# Side-chain chemistry of a minibinder against a SWIM-type domain

The site on the SWIM-type domain-containing protein from Streptosporangium posed a mixed chemical problem. Its strands carried tyrosines among acidic and basic side chains, while neighbouring loops offered backbone groups that water could readily satisfy. A helical binder had to cover the nonpolar surfaces while compensating the polar groups it took out of water.

Target sequence: MKQIAELIGLEADRAAEATLVRGGELERSGAVQLVRFSPSLVTAEVDDGAAYVEFRVVDGVLRWYCTCAEGRSGALCAHCVATAQSVRRRTGGKASPGGSSTAASASTARIAL

Starting binder, 92 residues: SERIYMYLDEFRRQLNRHERDVMRNSSRRDQKRFRAVKRSFEAFDRFMRRHPSSDREDKERLINFIRFMLRQLRNRALREFLRERYRRVRND

Folding the sequences together gives this model.
Amino acid sequence: MKQIAELIGLEADRAAEATLVRGGELERSGAVQLVRFSPSLVTAEVDDGAAYVEFRVVDGVLRWYCTCAEGRSGALCAHCVATAQSVRRRTGGKASPGGSSTAASASTARIAL
Amino acid sequence: SERIYMYLDEFRRQLNRHERDVMRNSSRRDQKRFRAVKRSFEAFDRFMRRHPSSDREDKERLINFIRFMLRQLRNRALREFLRERYRRVRND
């Protein structure tokens, strides 16, 4: 069964290059606040004109929505990408770039386990 | 459900009712935030009407959007109205 985070990441990775760049900048600047995070629902607020983002899984299908002008047309906008990046960071923390030590793991057999 | 759309109509009226007060008596930052929230509300309202779902899902959507508005808006009368409606929607 796919996790909502995996579905969100897969869809966001299909976004246009410019959207990926802008979304990454928003996320890195700390503009994203994840509000709800559950197996079927992620909501976020993005501090770029008070954007509200919703990702929802229904019957295994990911749906997304953002209240910005671009998102009204159904597009996966920069706010959605920013949210996806924030979700990835939250759920991917164990794979942090400092991997010589997942806090605990350079020499640690956690990877081996 | 028909009740969800009644709440959305109330929210629209309250946002419009208090707009002048916000634009006269709030900081420029809060004015910008109010305008952004109104735009987001209009988009949310359209989305809810175009994509109705189960009563449970639409209730969850509405609850989540009320919380979003409460986190953004600073006008006391609007916040009091939204808190009361939040409680009512939750208890329905």
């Amino acid at each position: 069964m796919k996790q909502i985070a995996e579905l969100i990441g897969l869809e966001a990775d299909r976004a246009a290059e410019a959207t990926l760049v802008r979304g990454g900048e928003l996320e890195r600047s700390g503009a994203v606040q994840l509000v709800r995070f559950s197996p079927s629902l992620v909501t976020a607020e993005v501090d770029d004109g008070a954007a509200y983002v919703e990702f929802r899984v229904v019957d295994g299908v990911l749906r997304w929505y953002c209240t910005c002008a671009e998102g009204r047309s159904g597009a996966l906008c920069a706010h959605c990408v920013a949210t996806a990046q924030s979700v990835r960071r939250r759920t991917g923390g164990k794979a942090s770039p400092g991997g010589s030590s997942t806090a605990a793991s350079a020499s640690t057999a956690r990877i081996a386990l | 459900s028909e009740r969800i759309y009644m709440y959305l109509d109330e929210f629209r009226r309250q946002l419009n009712r208090h707009e002048r007060d916000v634009m006269r008596n709030s900081s420029r930052r809060d004015q910008k935030r109010f305008r952004a929230v109104k735009r987001s509300f209009e988009a949310f309202d359209r989305f809810m009407r175009r994509h109705p779902s189960s009563d449970r899902e639409d209730k969850e959507r509405l609850i989540n959007f009320i919380r979003f508005m409460l986190r953004q808006l600073r006008n006391r009368a609007l916040r009091e109205f939204l808190r009361e409606r939040y409680r009512r929607v939750r208890n329905d």

The binder faced this site with its second and third helices. Each variant was made from the best design so far, called the reference, and compared with it. Mutated positions always belong to the binder. All structures and binding outcomes were computed, and none was measured.

1. For A to L at position 43 with E to M at position 57, the computed binding was far weaker. In the reference, A43 on helix 2 nestled against target T67 and R72, while E57 on helix 3 formed a salt bridge with target R56. The variant could not be placed reliably on the target. Crowding by leucine or loss of the charge pair may have been responsible, but the two were not separated. The starting design remained the reference.

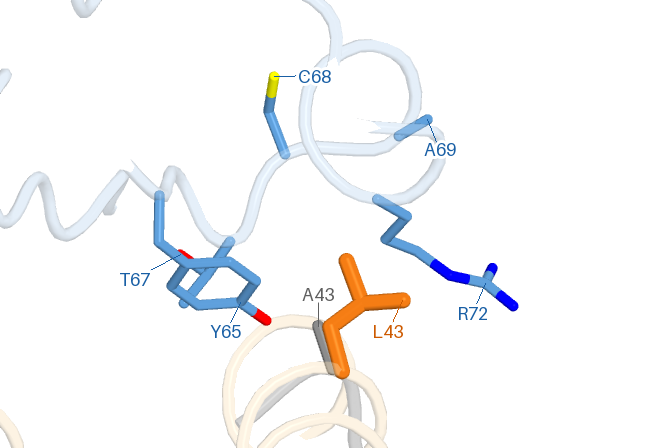
A to L at position 43, laid onto the earlier pose, with the old side chain gray, the new one orange, and target residues including T67 and R72 blue. Here and below, any dashes link polar atoms that lie close in one sampled model; a bond that most other predictions lack is treated as absent in the text.

2. When N to H at position 64 was introduced, predicted binding became much looser. The asparagine, on helix 3, had hydrogen-bonded to target R36, whereas histidine only rested against target V35 and R36. Its larger, rigid ring probably could not reproduce the geometry of the amide, and the mutation was dropped.

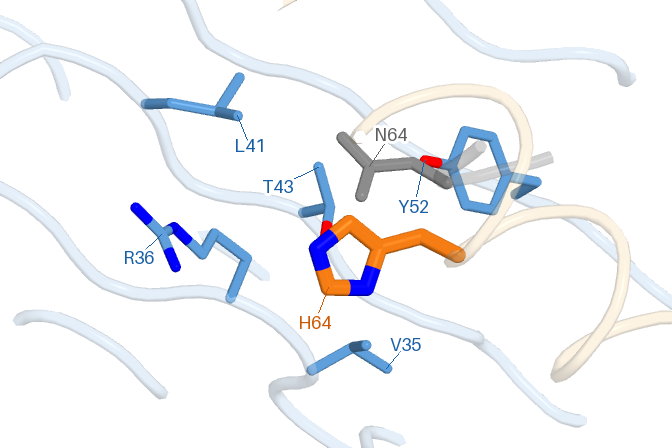
N to H at position 64, with target V35, R36 and Y52.

3. Following A to N at position 43, the modelled complex was far more stable. Alanine had hydrogen-bonded to target Y65 through its own backbone. Asparagine bonded instead to the backbone of target T67 and kept the packing against target T67 and R72. Nearby, binder R46 also settled against target R72. A compact amide appeared to suit this spot because it could satisfy a loop backbone group without needing much room. This variant became the reference.

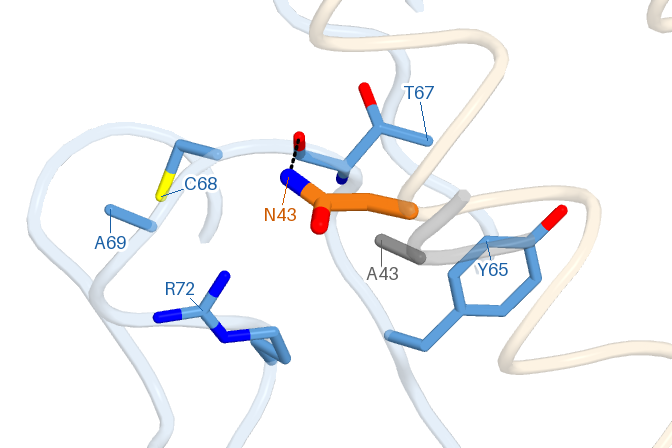
A to N at position 43, with target Y65, T67 and R72.

4. For A to Q at position 36 with R to E at position 67, the direction of predicted binding was upward. On helix 2, alanine had simply touched target G49, while glutamine lay against target A50 and hydrogen-bonded to the backbone of target D48. On helix 3, an arginine with no steady partner gave way to a glutamate that formed a salt bridge with target R36. Either change could have supplied the gain, and both were carried into the new reference.

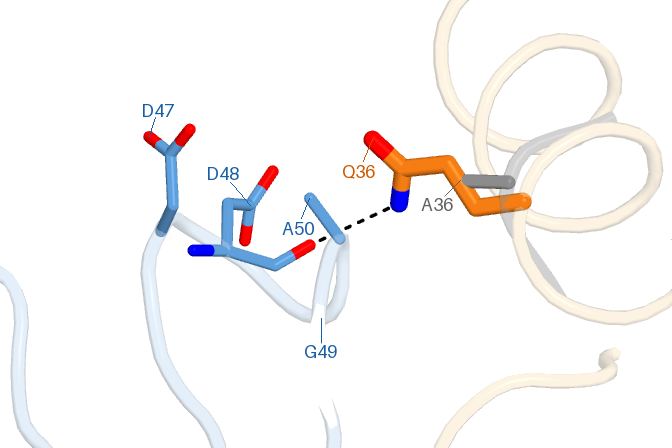
A to Q at position 36, with target D48, G49 and A50.

5. Grafting R to Y at position 46 onto the reference improved its predicted grip. The arginine on helix 2 had pressed a positive charge close to target R72. Tyrosine kept that packing, presumably relieving the repulsion while offering an aromatic ring, a good neighbour for a guanidinium group. Binder F47 also gained contact with target R72, and binder H51 hydrogen-bonded to the backbone of target S73. The tyrosine joined Q36, N43 and E67 in the reference.

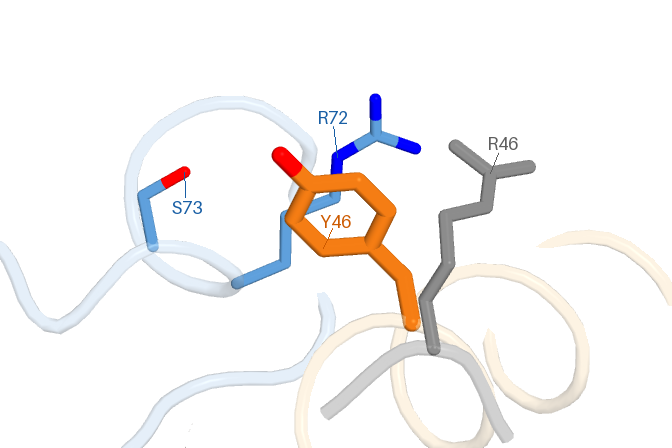
R to Y at position 46, with target R72 and S73.

6. Binding computed for R to N at position 33 was far weaker. The arginine, on helix 2, had formed a salt bridge with target D48. With the short, neutral asparagine, the binder adopted a different pose in which this residue only grazed target A16. The charge pair may have helped to orient the helix against the acidic loop. The reference was kept.

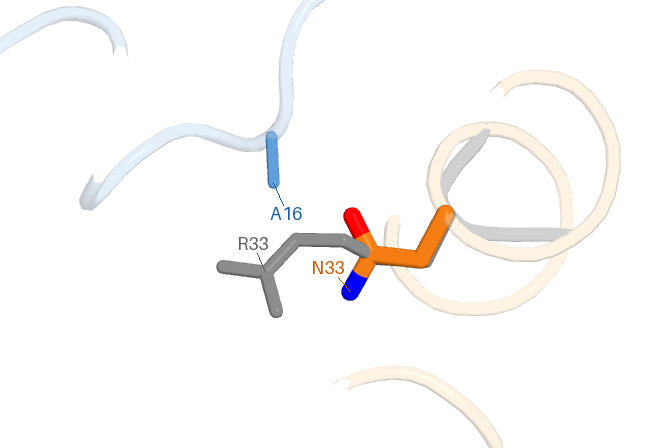
R to N at position 33, with the old binder laid onto the new pose and target A16 drawn.

7. With R to Q at position 33 introduced, the expected binding was much looser. No dependable pose emerged, so the glutamine's contacts were unknown. Glutamine reaches farther than asparagine but is equally unable to form a salt bridge with target D48, which suggested that a polar group alone could not stand in for the charge. R33 was retained.

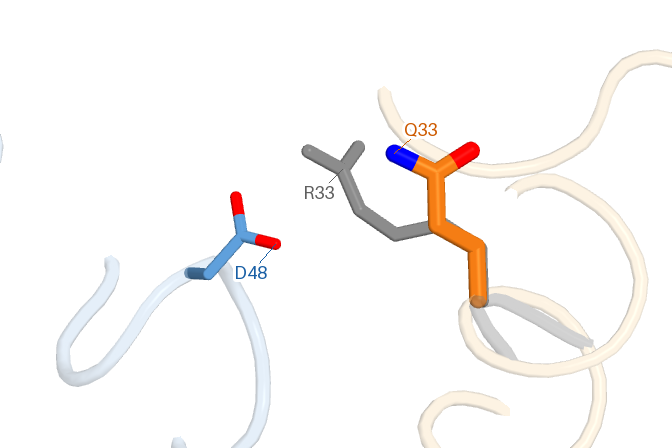
R to Q at position 33, laid onto the earlier pose, with target D48.

8. After Q to T at position 36 and Y to D at position 46, the complex was predicted to be far less stable. Threonine still touched target A50 but lost the bond to the backbone of target D48. Aspartate gained a salt bridge with target R72, yet binder F47 lost its contact with that arginine and binder H51 its bond to target S73. The new charge pair apparently could not repay these losses, although neither mutation could be blamed alone. Both were discarded.

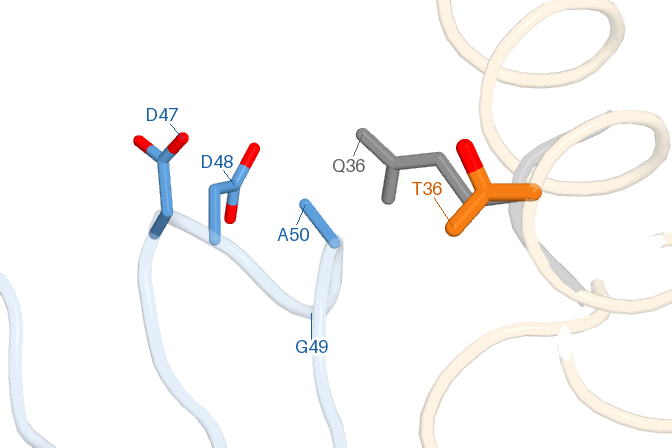
Q to T at position 36, with target D48 and A50.

9. With N to F at position 43 and R to W at position 61, predicted binding went sharply downward. N43 had hydrogen-bonded to target R72 and the backbone of target T67, which a phenylalanine side chain cannot do. Tryptophan removed a helix 3 charge that had sat near the like-charged target R63, but it also added bulk. Without a credible pose, the roles of size and lost hydrogen bonds stayed uncertain. The reference stood.

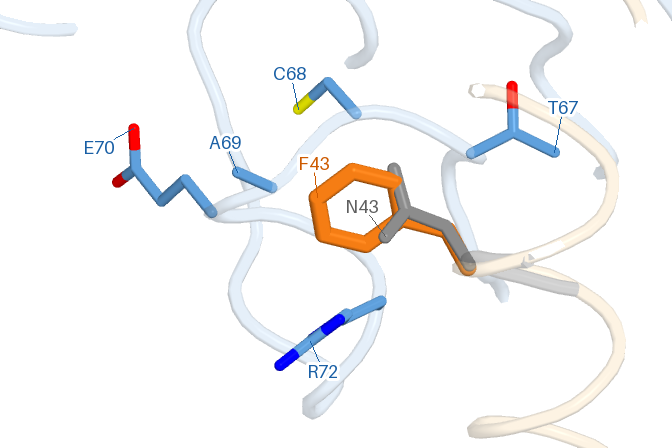
N to F at position 43, laid onto the earlier pose, with target T67, A69 and R72.

10. Adding Q to V at position 36 and E to Q at position 57 loosened the reference's modelled grip. Valine kept only the packing on target A50. E57 had lain against target R56 and paired with target R63, whereas the neutral glutamine touched target V58. Binder S40 also lost its hydrogen bond to target T67. Removing an acid from this basic patch was a plausible cost, though it was not isolated, and neither mutation was kept.

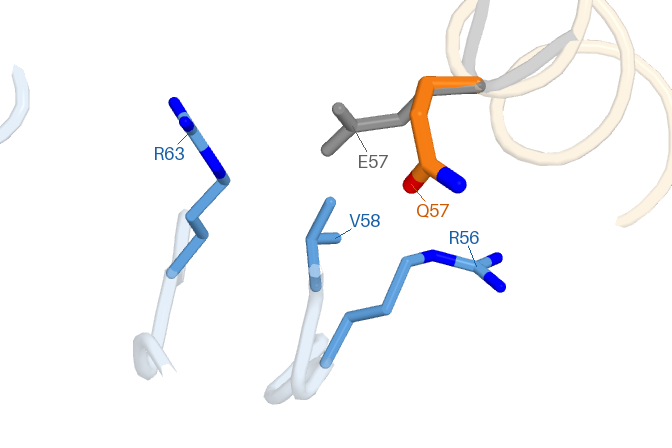
E to Q at position 57, with target R56, V58 and R63.

11. The computed result of F to M at position 68 was much weaker binding. The phenylalanine, on helix 3, had rested against target E45 and Y52, and the methionine variant had no trustworthy placement. Since both side chains are hydrophobic, the broad, rigid ring probably provided a fit that a flexible chain could not. F68 stayed.

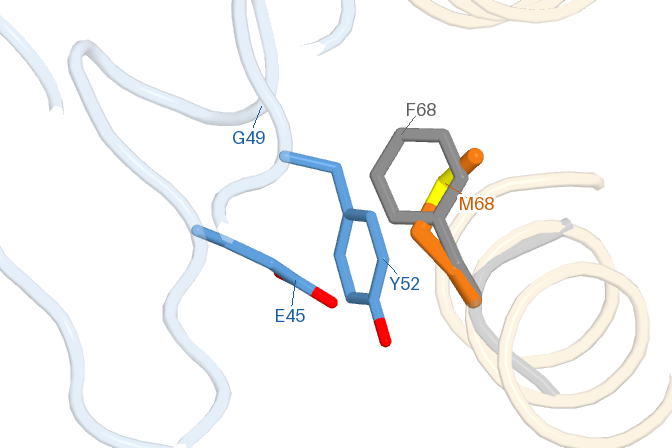
F to M at position 68, laid onto the earlier pose, with target E45, G49 and Y52.

12. Introducing E to I at position 60 gave looser predicted binding. The glutamate on helix 3 had formed a salt bridge with target R56, and isoleucine found no lasting partner. The pose shifted too: binder R33 switched from target D48 to D47, and binder Q36 lost its backbone partner. Losing a charge pair on one helix thus seemed to disturb the other. The reference did not change.

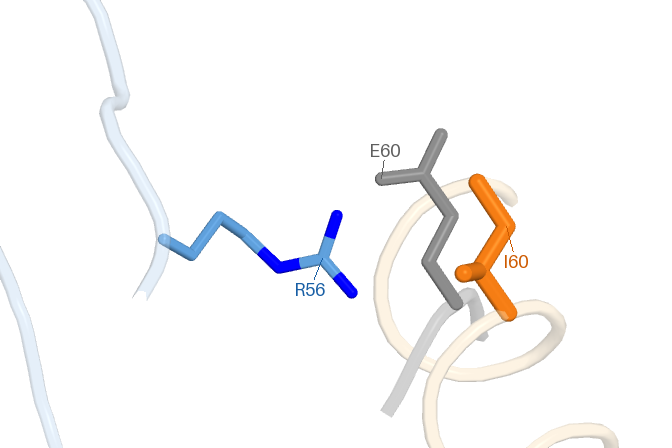
E to I at position 60, with target R56.

13. Following N to A at position 43, the modelled complex was less stable. Alanine still touched target T67 but gave up the hydrogen bonds to that residue's backbone and to target R72. The binder shifted, drawing its R33 and Q36 away from target D48. This reversal supported the inference from variant 3 that the amide helped to seat helix 2, and N43 was retained.

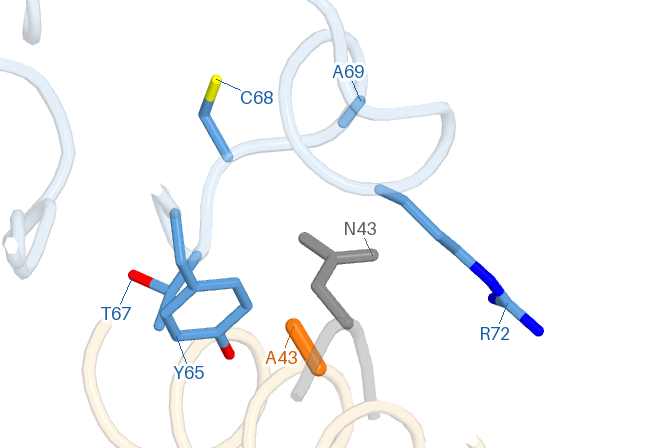
N to A at position 43, with target Y65, T67 and R72.

14. For Q to L at position 36, predicted binding moved in no clear direction. Leucine preserved the packing on target A50 without the hydrogen bond to target D48. That bond was apparently dispensable, or else offset by nonpolar contact. The result hinted that binder E67 had contributed to the gain in variant 4, without proving it. The reference kept Q36.

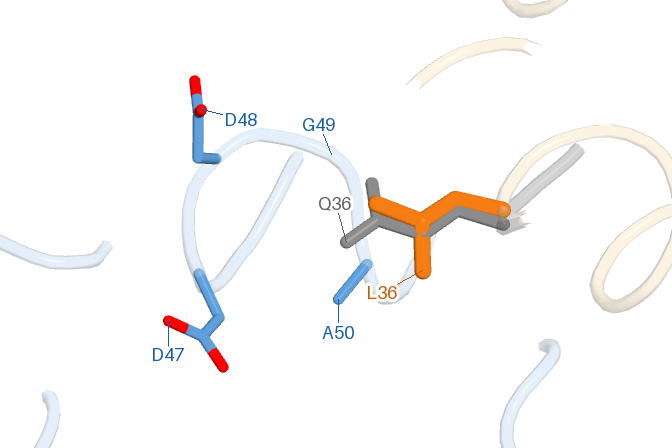
Q to L at position 36, with target D48, G49 and A50.

15. Grafting R to N at position 33 and Y to D at position 46 onto the reference loosened its expected grip. Position 33 lost its salt bridge with target D48. Aspartate paired with target R72, but binder R50 now sat near that same positive charge, and binder F47 and H51 let go of target R72 and S73, respectively. The contacts did not explain why the pair cost less than the asparagine alone. Neither mutation was adopted.

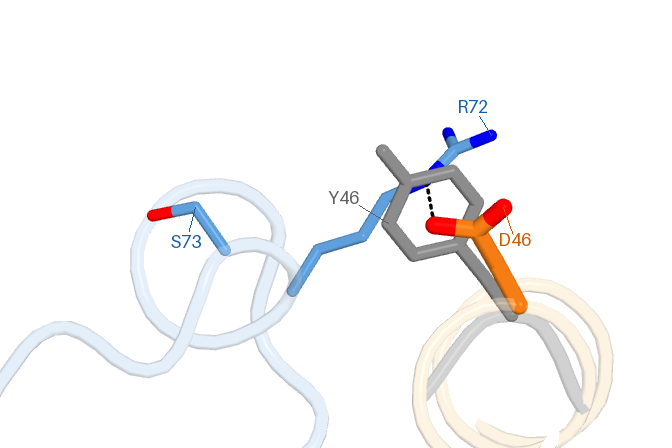
Y to D at position 46, with target R72 and S73.

16. Binding computed for H to W at position 51 with R to P at position 71 was far weaker. H51, in a binder loop, had bonded to the backbone of target S73, while R71 had touched target V35 and paired with target E45. No reliable complex was obtained. Proline removed the charge and, lacking a backbone NH, may have distorted helix 3, though the bulky tryptophan could also have contributed. The variant was set aside.

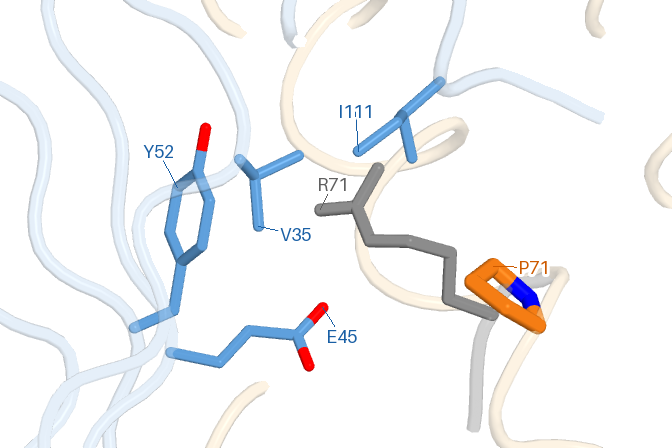
R to P at position 71, laid onto the earlier pose, with target V35, E45 and Y52.

17. When R to N at position 29 was introduced, predicted binding held about steady. This helix 2 position lost its salt bridge with target D48, but binder K32 took up the pairing and binder R33 gained a hydrogen bond to the backbone of the same aspartate. Neighbouring basic residues seemed able to cover for R29, as they had not for R33. The reference was left as it was.

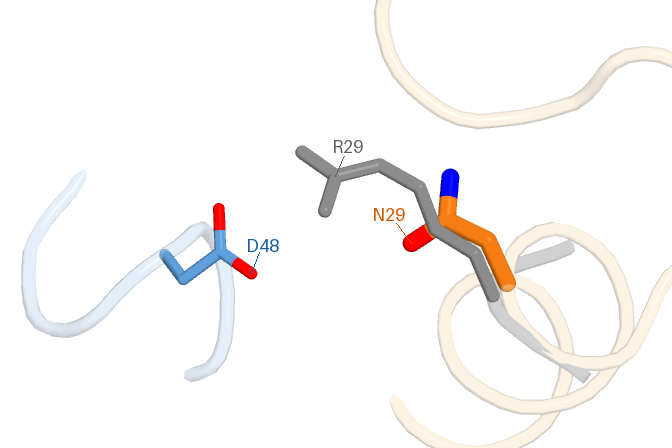
R to N at position 29, with target D48.

18. After N to Y at position 43, the complex was predicted to be less stable. Tyrosine spread across target T67, C68, A69 and R72 but made none of the asparagine's hydrogen bonds. The pose shifted, and binder R33 and Q36 lost their hold on target D48. Broader contact appeared to be a poor exchange for well-placed polar bonds, and the mutation was not kept.

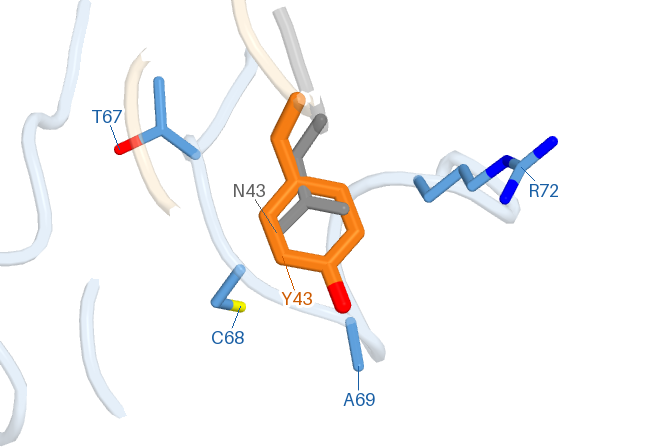
N to Y at position 43, with target T67, C68, A69 and R72.

The best design overall was variant 5, which carried A to Q at position 36, A to N at position 43, R to Y at position 46 and R to E at position 67. Its interface was modelled with confidence, and its predicted binding was far better than that of the start.

Final sequence: SERIYMYLDEFRRQLNRHERDVMRNSSRRDQKRFRQVKRSFENFDYFMRRHPSSDREDKERLINFIEFMLRQLRNRALREFLRERYRRVRND

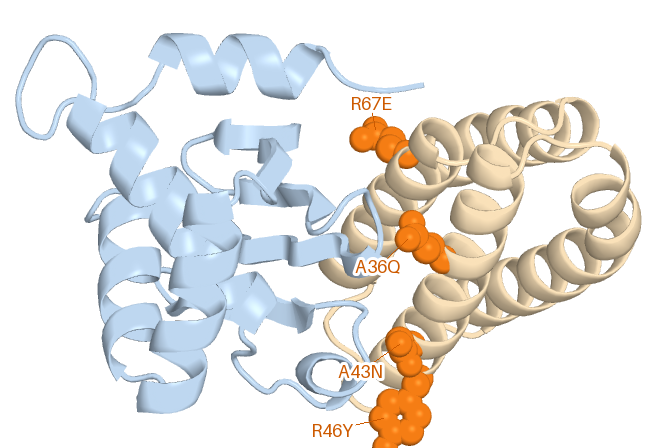
The whole final complex, with the target pale blue, the binder pale orange and side chains that differ from the start as orange spheres.

On binder helix 2, the predictions favored arginine at position 33 facing target D48, a compact amide at position 43 for the backbone of target T67, and tyrosine at position 46 beside target R72. Position 36 accepted glutamine or leucine, and position 29 could spare its charge. Binder F44 and F47 covered target Y65, although neither was varied.

On helix 3, they favored asparagine at position 64, an aromatic ring at position 68 against target Y52, and glutamate at position 60 opposite target R56. Binder E57, E67 and R71 extended this charge matching to target R63, R36 and E45, respectively, though the evidence came only from paired mutations. The changes to avoid were neutralizing positions 33 or 60, putting alanine or a bulky side chain at position 43, histidine at position 64 or methionine at position 68, and probably placing aspartate at position 46 or proline within helix 3.